User: What chemical problem does this site on the DUF1266 domain-containing protein from Bacteroides pose for a nanobody?

Target: MRHMYQFQLMLLGIVLMFSSCGGQSEKRVIEDERLASYMLAGIYTLTGYEGEVEGVTGLFESNLPDTLASDFLSQMQEGYTDLLIFPFKEGTPKSSILRELKNSWGINNKEELLATLEELKNGLHQARFEKCLQAVKENGGDNADINAIDCAKYGIDKEDVAFVIKNFDKISATGIKAWDYARYANNVNMAQGAGLLTDVECDELMKSLLATARASYSDWKTYFSDFDMGRRFWGGDESNAEMFSRNAALLGSDNAYLIYKYIPLQVTE

Starting nanobody: DVQLQASGGGSVQAGGSLRLSCVASQNISRFAYIGWYRQVPGSQRERVALIEYGDIKYAGSVEGRFTISRDNAKNSIYLQMNNLKPEDSAVYYCRASKDDEYWGQGTQVTVSS

Predicted complex (target, then binder):
Amino acid sequence: MRHMYQFQLMLLGIVLMFSSCGGQSEKRVIEDERLASYMLAGIYTLTGYEGEVEGVTGLFESNLPDTLASDFLSQMQEGYTDLLIFPFKEGTPKSSILRELKNSWGINNKEELLATLEELKNGLHQARFEKCLQAVKENGGDNADINAIDCAKYGIDKEDVAFVIKNFDKISATGIKAWDYARYANNVNMAQGAGLLTDVECDELMKSLLATARASYSDWKTYFSDFDMGRRFWGGDESNAEMFSRNAALLGSDNAYLIYKYIPLQVTE
Amino acid sequence: DVQLQASGGGSVQAGGSLRLSCVASQNISRFAYIGWYRQVPGSQRERVALIEYGDIKYAGSVEGRFTISRDNAKNSIYLQMNNLKPEDSAVYYCRASKDDEYWGQGTQVTVSS
């Protein structure tokens, strides 16, 4: 599903640039819970546009060069809403999305979709990762000898344990939870595009996911770093590994043309 | 309570092909993880190929030569092994799991140079 949509609405909306800048030095924040929830899928959604995450930021920079303009945040919010919420626009064949759900997830209907979403929210891949982490901690941490660990006893694969040993000092307190959450969010978007879920059902599922993610994560950098760790632990296609790592790093950055700078994952008060 | 029956092993010359089959006693559509593993004496079992939901991954040593597949209608799991090498000689085990885990009894593959 690459390059499914062009960034059309930003081109139409950019007519006036203000340098009015109120002289404020405080960080600017957008309050948008709905958009925040769909931002959880951003590694999948924004990588799918032409030029990937870097291409998206470049398009915003070209159209909104003055980040202090009085309408900058509202234009960012409007543009990213169009990109992130229900990204499969009318021209995308539903049969193609259904085929992806079937081939990648074995999902043939709404009931199977909802069951898979529940497993992801409850830590489907995180649970396997935790077993590996337990085995490594009990057997020497980053100094563990893979040949001394009885992986069958723990119900885990030695390849997964070897990965955890190698990366032991890089594993966050949240493990790889974001890997499961981003896949949940991506499946909701696909299900919406395929007609398996109504827009209201999608919004309710994403609201529930956001609450779950906020119980573990306080910032987007840790969220996308955990996604990258989880993808590498999962051992996906090597040809895509560099792409996802690069885009995850960009999404966790302080780039002024990413919505993540202005809508924090965790809200206070 | 699920039983997996592995078959299709045998002796083959280097460069040859074999197809391993694994038949489950129950519907395999419920399993999230479908895999083939191999073991040589004195070593731990190693992962050869895995289907995780619908995503496929291979050990680097077999990528491009081996193909894992599943047929839910036949409750079957397959490993097509092409361009076999002596270092592919092992007992091959199929696996199906989600919250529970089941293993086949193994089938011997022997590749002579």
């Amino acid at each position: 599903m690459r390059h499914m949509y062009q960034f059309q609405l930003m081109l139409l909306g950019i007519v006036l640039m203000f340098s009015s800048c109120g002289g404020q030095s405080e960080k600017r924040v957008i309050e948008d819970e709905r958009l925040a929830s769909y931002m959880l899928a951003g590694i999948y959604t924004l990588t799918g546009y032409e030029g990937e995450v870097e291409g998206v930021t470049g398009l915003f920079e070209s159209n909104l060069p003055d980040t202090l303009a009085s309408d900058f945040l509202s234009q960012m919010q409007e543009g990213y809403t169009d990109l992130l919420i229900f990204p499969f626009k009318e021209g995308t064949p539903k049969s193609s999305i259904l085929r992806e759900l079937k081939n990648s997830w074995g999902i043939n209907n709404k009931e199977e979709l909802l069951a898979t979403l529940e497993e992801l929210k409850n830590g489907l891949h995180q649970a396997r990762f935790e077993k590996c982490l337990q085995a490594v901690k009990e057997n020497g941490g980053d100094n563990a000898d893979i040949n001394a660990i009885d992986c069958a006893k723990y119900g885990i694969d030695k390849e997964d344990v070897a990965f955890v040993i190698k990366n032991f000092d890089k594993i966050s307190a949240t493990g790889i939870k974001a890997w499961d959450y981003a896949r949940y969010a991506n499946n909701v978007n696909m299900a919406q595009g395929a007609g398996l879920l109504t827009d209201v059902e999608c919004d309710e599922l994403m609201k529930s996911l956001l609450a779950t993610a906020r119980a573990s994560y306080s910032d987007w950098k840790t969220y996308f770093s955990d996604f990258d760790m989880g993808r590498r632990f999962w051992g996906g296609d090597e040809s895509n590994a560099e792409m996802f790592s690069r885009n995850a790093a960009l999404l966790g950055s302080d780039n002024a043309y990413l919505i993540y700078k202005y809508i924090p994952l965790q809200v206070t008060e | 309570d699920v039983q997996l029956q592995a078959s299709g092993g045998g002796s083959v010359q280097a460069g040859g092909s074999l197809r391993l089959s694994c038949v489950a006693s129950q519907n395999i559509s419920r399993f999230a993880y479908i895999g083939w593993y191999r073991q040589v004496p004195g070593s731990q079992r190693e992962r050869v190929a895995l289907i995780e939901y619908g995503d496929i991954k291979y050990a680097g040593s077999v990528e491009g030569r081996f193909t894992i597949s599943r047929d839910n209608a036949k409750n079957s799991i397959y490993l097509q092994m092409n361009n076999l090498k002596p270092e592919d000689s092992a007992v091959y085990y199929c696996r199906a799991s989600k919250d529970d885990e089941y293993w086949g009894q193994g089938t011997q593959v022997t590749v002579s140079s």

Reply: The site is mostly helical and mixes acidic, basic and hydrophobic side chains. A binder has to cover the hydrophobic ones while giving partners to any charges it buries. The structures and effects described here come from a prediction model and may not reflect real binding.

Numbering runs sequentially along each chain, not by an antibody scheme; residues mentioned above 100 are the target's and the rest are the binder's. Each candidate is compared with the reference, the best design so far, initially the starting nanobody.

User: What does Y53→E in CDR2 do?

Reply: Predicted binding is greatly reduced. The tyrosine lies against the target's W105 and L124 and hydrogen-bonds to E119. A glutamate could lose that hydrophobic cover and repel E119, but the model cannot place this candidate reliably, so its contacts are unknown.

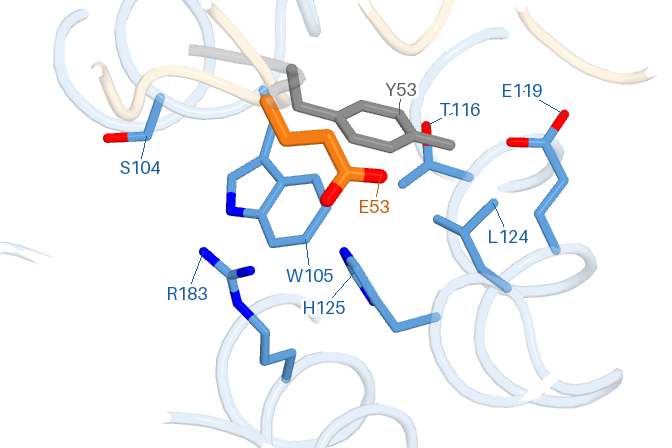
Y53→E overlaid on the reference pose near W105, L124 and E119, with the old side chain gray, the new one orange and target residues blue. The close-ups each come from a single predicted structure, whose polar contacts are dashed; the description keeps to bonds found in a majority of the models.

User: And E52→G and G54→L in CDR2, with K98→M in CDR3?

Reply: By the model, this candidate is much less likely to bind, and its pose is uncertain. It gives up E52's salt bridge to the target's R128 and hydrogen bonds to H125 and W234, plus K98's salt bridge to E119. It also adds bulk where G54 makes a backbone hydrogen bond with S104. Any of these could matter.

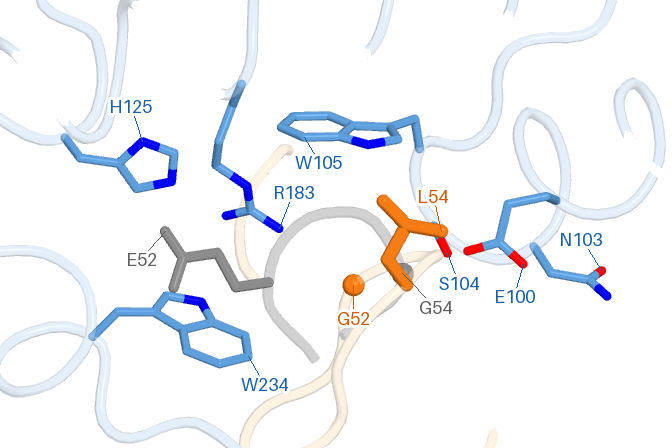
G54→L and E52→G overlaid on the reference pose near S104, H125 and W234.

User: What about R95→D and K98→L, both in CDR3?

Reply: Predicted binding is sharply reduced, with no trustworthy pose. In the reference, R95 pairs with the target's D157 and K98 with E119. Reversing one charge and removing the other plausibly spoils both pairings.

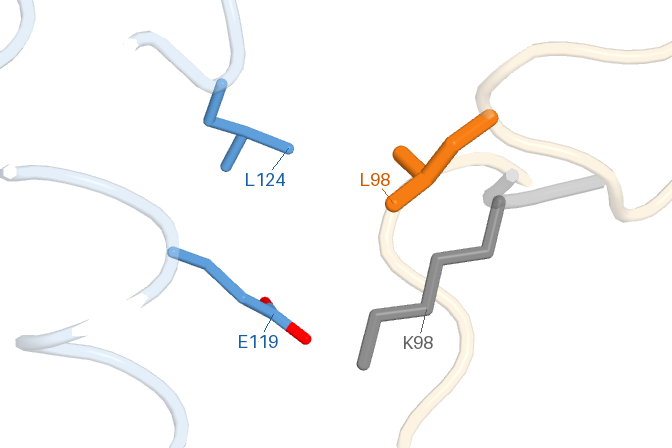
K98→L beside the target's E119 and L124.

User: How does Y33→F in CDR1 fare with E52→G?

Reply: Predicted binding is reduced. Y33 only grazes the target, whereas F33 settles against L124, H125, R128 and W234. But G52 loses the glutamate's salt bridge and hydrogen bonds, and the binder's Q44 loses backbone hydrogen bonds to I146 and C151. The extra packing apparently does not compensate.

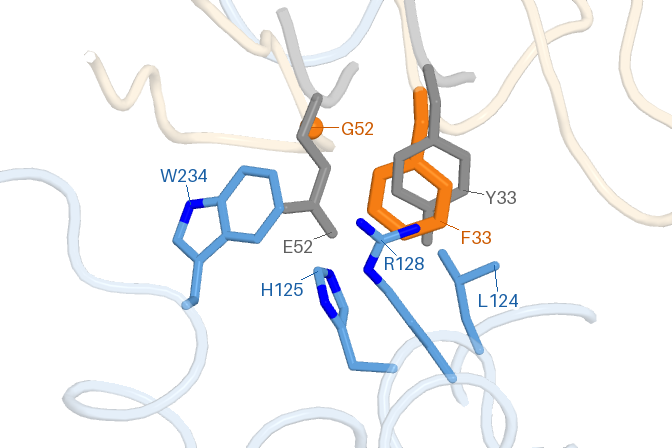
Y33→F and E52→G with L124, H125, R128 and W234.

User: What happens with Y53→P?

Reply: The model makes binding far less likely. Proline still touches the target's W105 and L124 but cannot make the tyrosine's hydrogen bond to E119. It also restricts the backbone, which may strain CDR2.

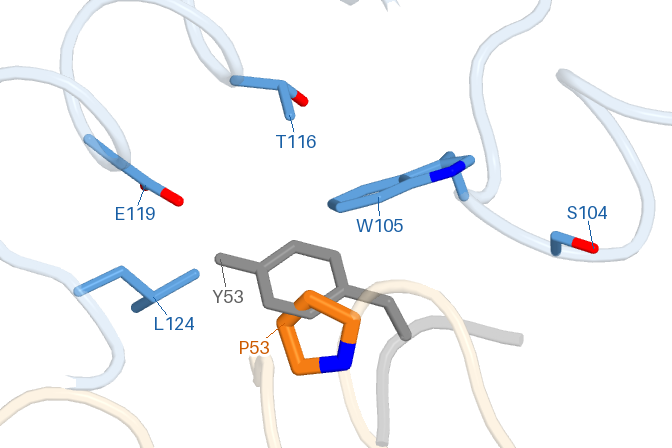
Y53→P near W105, L124 and E119.

User: And K98→Y alone?

Reply: Predicted binding is strongly reduced. Tyrosine rests against the target's E119, but the lysine's salt bridge is gone. As this is the only change, it suggests that position 98 needs a positive charge.

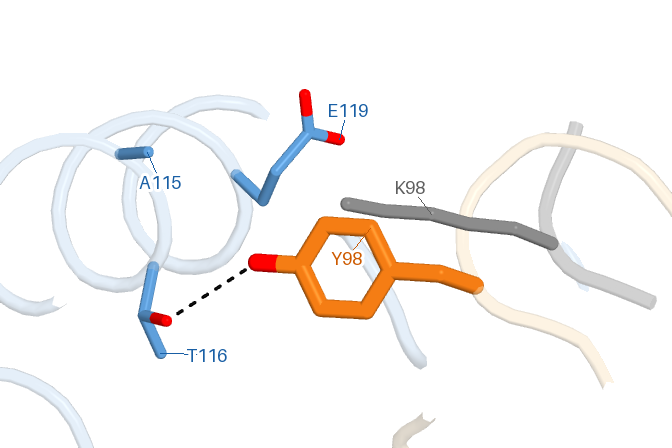
K98→Y near A115, T116 and E119.

User: What comes of Y53→W, G54→H and K57→L in CDR2?

Reply: This candidate is far less likely to bind, by the model, and has no dependable pose. Larger rings may crowd the target's S104 and W105. Leucine removes a positive charge near R128, but also K57's hydrogen bond to the W234 backbone. The effects cannot be separated.

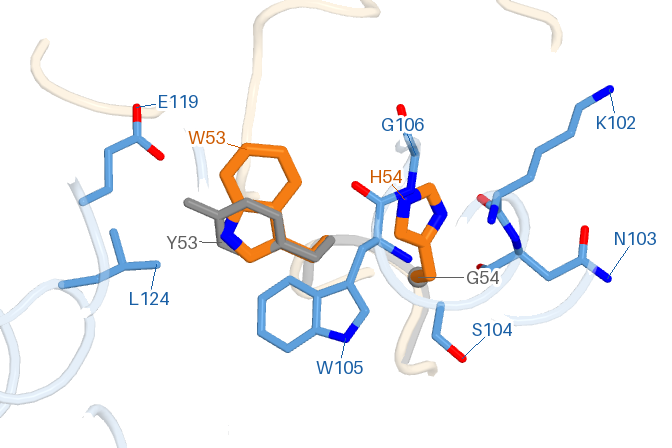
Y53→W and G54→H overlaid on the reference pose near S104, W105 and L124.

User: How about Y53→E, D55→F and K98→R together?

Reply: Predicted binding is improved, and this becomes the reference. E53 still touches the target's W105, but now hydrogen-bonds to H125 and W234 and takes over the salt bridge to R183 that D55 made. F55 lies against W234 and D237. R98 keeps the E119 salt bridge and adds hydrogen bonds to T116 and the W105 backbone, while G54 loses its bond to S104.

Y53→E fares badly alone, so context matters. Perhaps replacing D55 frees R183 for E53, though the arginine may contribute too.

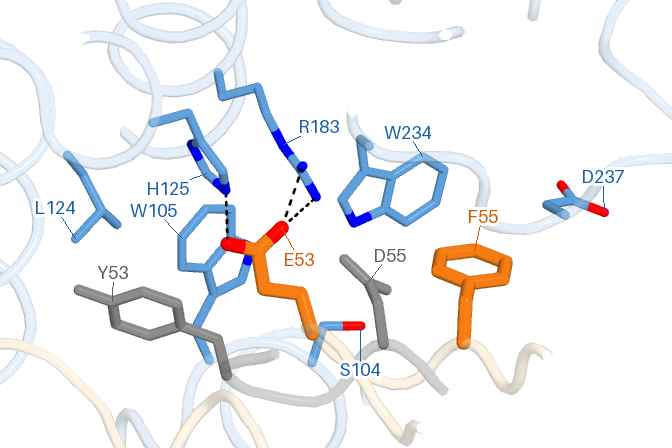
Y53→E and D55→F among W105, H125, R183, W234 and D237.

User: On that reference, what does A32→Y in CDR1 do?

Reply: The model rates it more likely to bind, making it the new reference. Alanine has no lasting contact, whereas tyrosine fits against the target's W105, E119 and L124 and hydrogen-bonds to T116 and E119, much like the original Y53. The binder's R30 also gains a bond to the E112 backbone. Together these seem to outweigh the lost Y33 bond to H125 and R98 bond to T116.

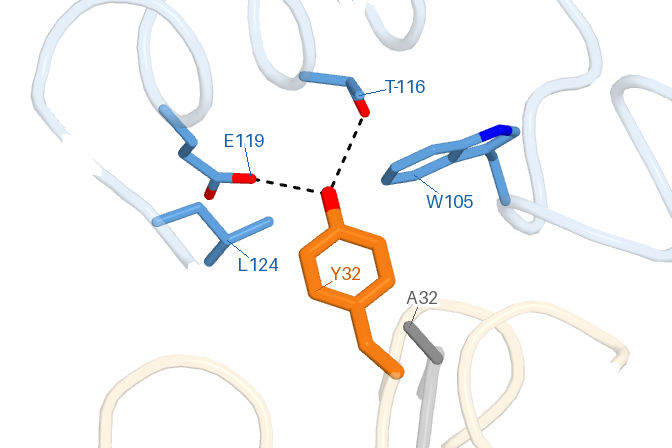
A32→Y with W105, T116, E119 and L124.

User: What about S97→W and D99→K in CDR3?

Reply: Predicted binding is reduced. W97 reaches the target's L124, where serine makes no steady contact. K99 removes a negative charge near E119 and touches that residue, though without a salt bridge. Both look helpful, so the local contacts do not explain the result. Elsewhere, the binder's R30 lets go of W105 and E112.

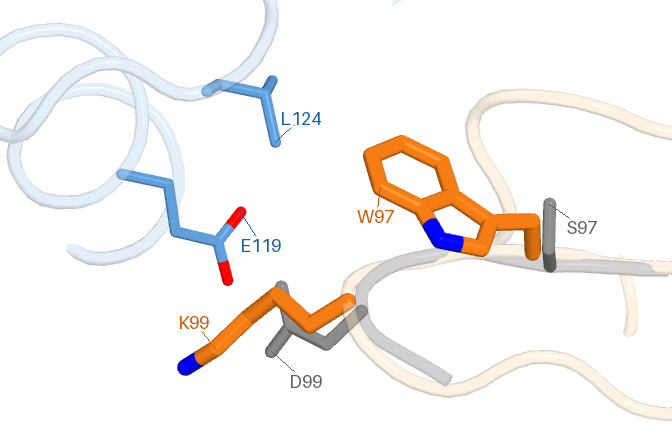
D99→K and S97→W beside E119 and L124.

User: And S97→W paired with Y33→L?

Reply: Predicted binding is improved, and both changes enter the reference. W97 again meets the target's L124. Y33 skims H125 and R128, and L33 only brushes R128. R30 loses the same contacts as in the previous candidate, so that loss alone is unlikely to explain the earlier decline. The difference points to D99→K hurting, Y33→L helping, or both.

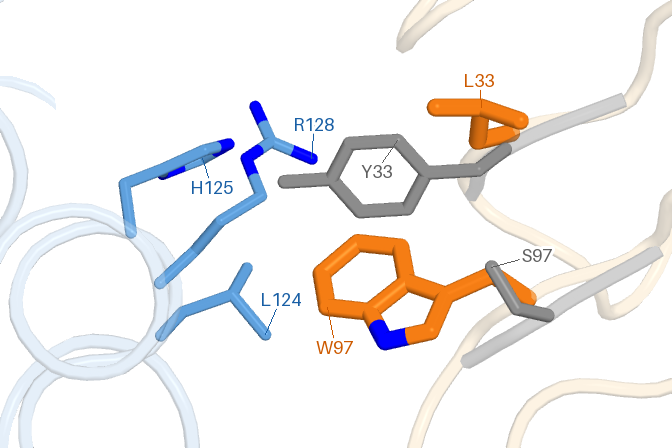
Y33→L and S97→W near L124, H125 and R128.

User: What follows from S29→L in CDR1 with G54→H?

Reply: Binding becomes much less likely, by the model. L29 loses serine's faint contact with the target's G106. H54 presses against S104 and W234, where glycine only skirts N103 and S104. The pose shifts, and despite some new contacts, the binder's Y32 loses W105 and its hydrogen bonds to T116 and E119. Bulk at 54 may be prying the binder away, though that change is not isolated.

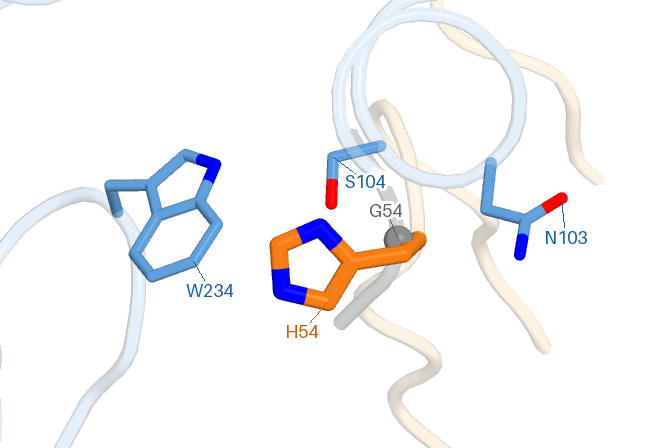
G54→H near N103, S104 and W234.

User: How do E52→D, E53→T and W97→F compare?

Reply: Predicted binding is essentially unchanged, so the reference stays. D52 keeps the salt bridge to the target's R128 and adds hydrogen bonds to H125 and W234. T53 trades the R183 salt bridge for a hydrogen bond and loses H125, while F97 no longer reaches L124. Gains and losses may cancel.

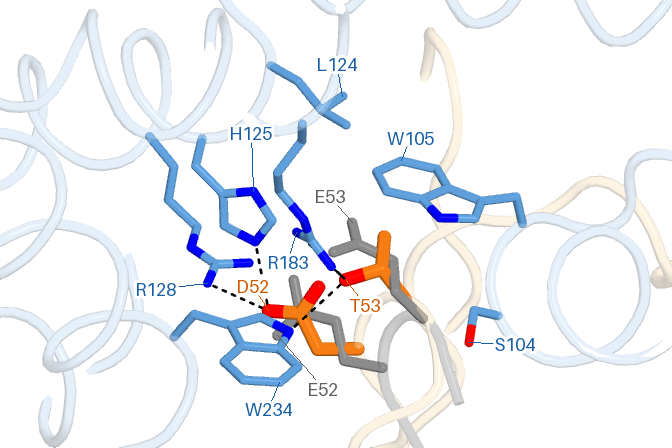
E53→T and E52→D among W105, H125, R128, R183 and W234.

User: What does F55→P do?

Reply: Predicted binding is greatly reduced. In the reference, phenylalanine lies against the target's W234 and E238; proline touches only W234. The smaller surface and the constrained backbone could each be responsible.

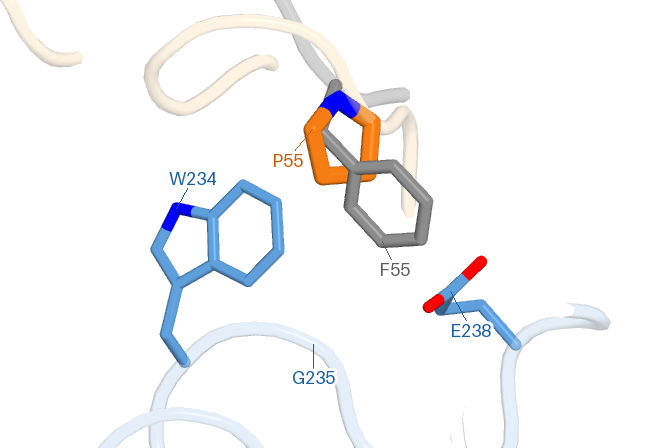
F55→P beside W234, G235 and E238.

User: And F55→K?

Reply: By the model, it is far less likely to bind. Lysine touches the target's W234 and G235 and forms a salt bridge with E238, while the binder's Q44 stops packing against C151. An exposed charge pair is often worth little, and here it apparently cannot replace an aromatic ring against W234.

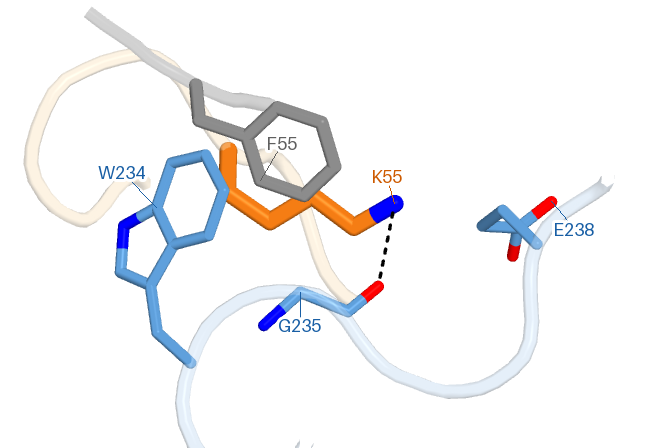
F55→K beside W234, G235 and E238.

User: What about Y32→N, E53→D and F55→N?

Reply: The candidate's predicted binding is heavily reduced. N32 loses the tyrosine's hold on the target's W105, T116 and E119 and only grazes L124 and H125. D53 keeps R183 and H125 but loses the W234 hydrogen bond. N55 bonds to the W234 backbone but gives up E238. Losing both rings is the likeliest cause, consistent with the single changes at 32 and 55.

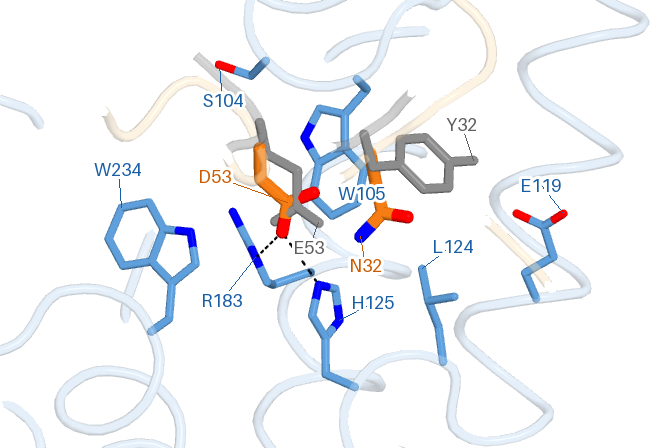
E53→D and Y32→N near W105, E119, L124, H125 and R183.

User: And E52→R?

Reply: Predicted binding is reduced. Arginine still touches the target's W234 and bonds to its backbone, but the salt bridge to R128 disappears. The binder's R95 now sits near R128, and K57 loses its bond to W234. This suggests R128 is better met by an acid.

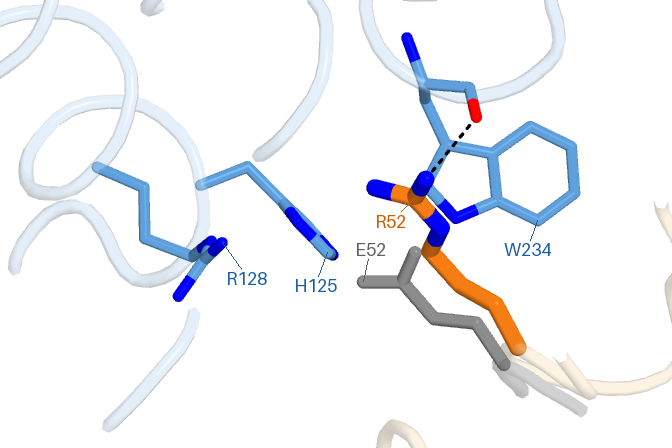
E52→R near H125, R128 and W234.

User: Which design is best overall?

Reply: The reference carrying A32→Y, Y33→L, Y53→E, D55→F, S97→W and K98→R. Its predicted binding is greatly improved over the start, and the model is confident in the interface.

Final nanobody: DVQLQASGGGSVQAGGSLRLSCVASQNISRFYLIGWYRQVPGSQRERVALIEEGFIKYAGSVEGRFTISRDNAKNSIYLQMNNLKPEDSAVYYCRAWRDDEYWGQGTQVTVSS

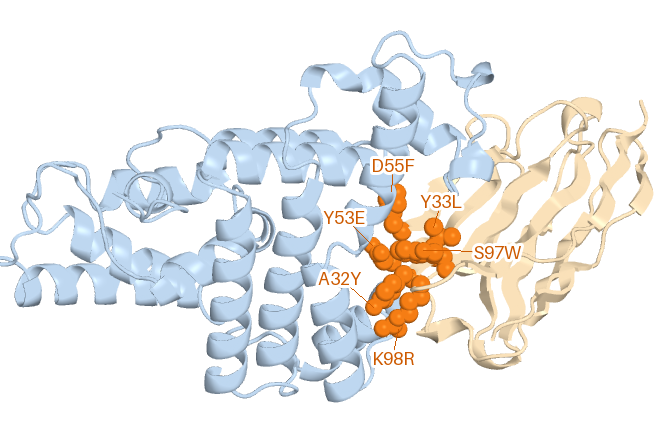
The final complex, with the target pale blue, the binder pale orange and side chains that differ from the start as orange spheres.

User: So what does this target want from a binder?

Reply: The predictions favor aromatic rings on its hydrophobic patches: tyrosine at binder position 32, covering W105 and L124 while bonding to T116 and E119, and phenylalanine at 55 against W234. Leucine at 33 with tryptophan at 97 is favored as a pair.

They also favor matched charges: an acid at 52 for R128 and a positive side chain at 98 for E119. With F55 and R98 present, glutamate at 53 serves R183, H125 and W234, and threonine there is tolerated alongside D52 and F97.

The binder's Y37, R47 and R95 hold the target's acidic patch around D157 and D160, and Q44 bonds to the backbone at I149 and C151. Of these, only R95 is varied, and never alone.

The predictions argue against proline at 53 or 55, lysine at 55, arginine at 52 and a neutral residue at 98. Glycine at 52, bulk at 54 and lysine at 99 are also suspect, though seen only in combinations. Above all, a new contact or charge pair does not guarantee better predicted binding: it has to be weighed against what the old side chain did and what its neighbors are doing.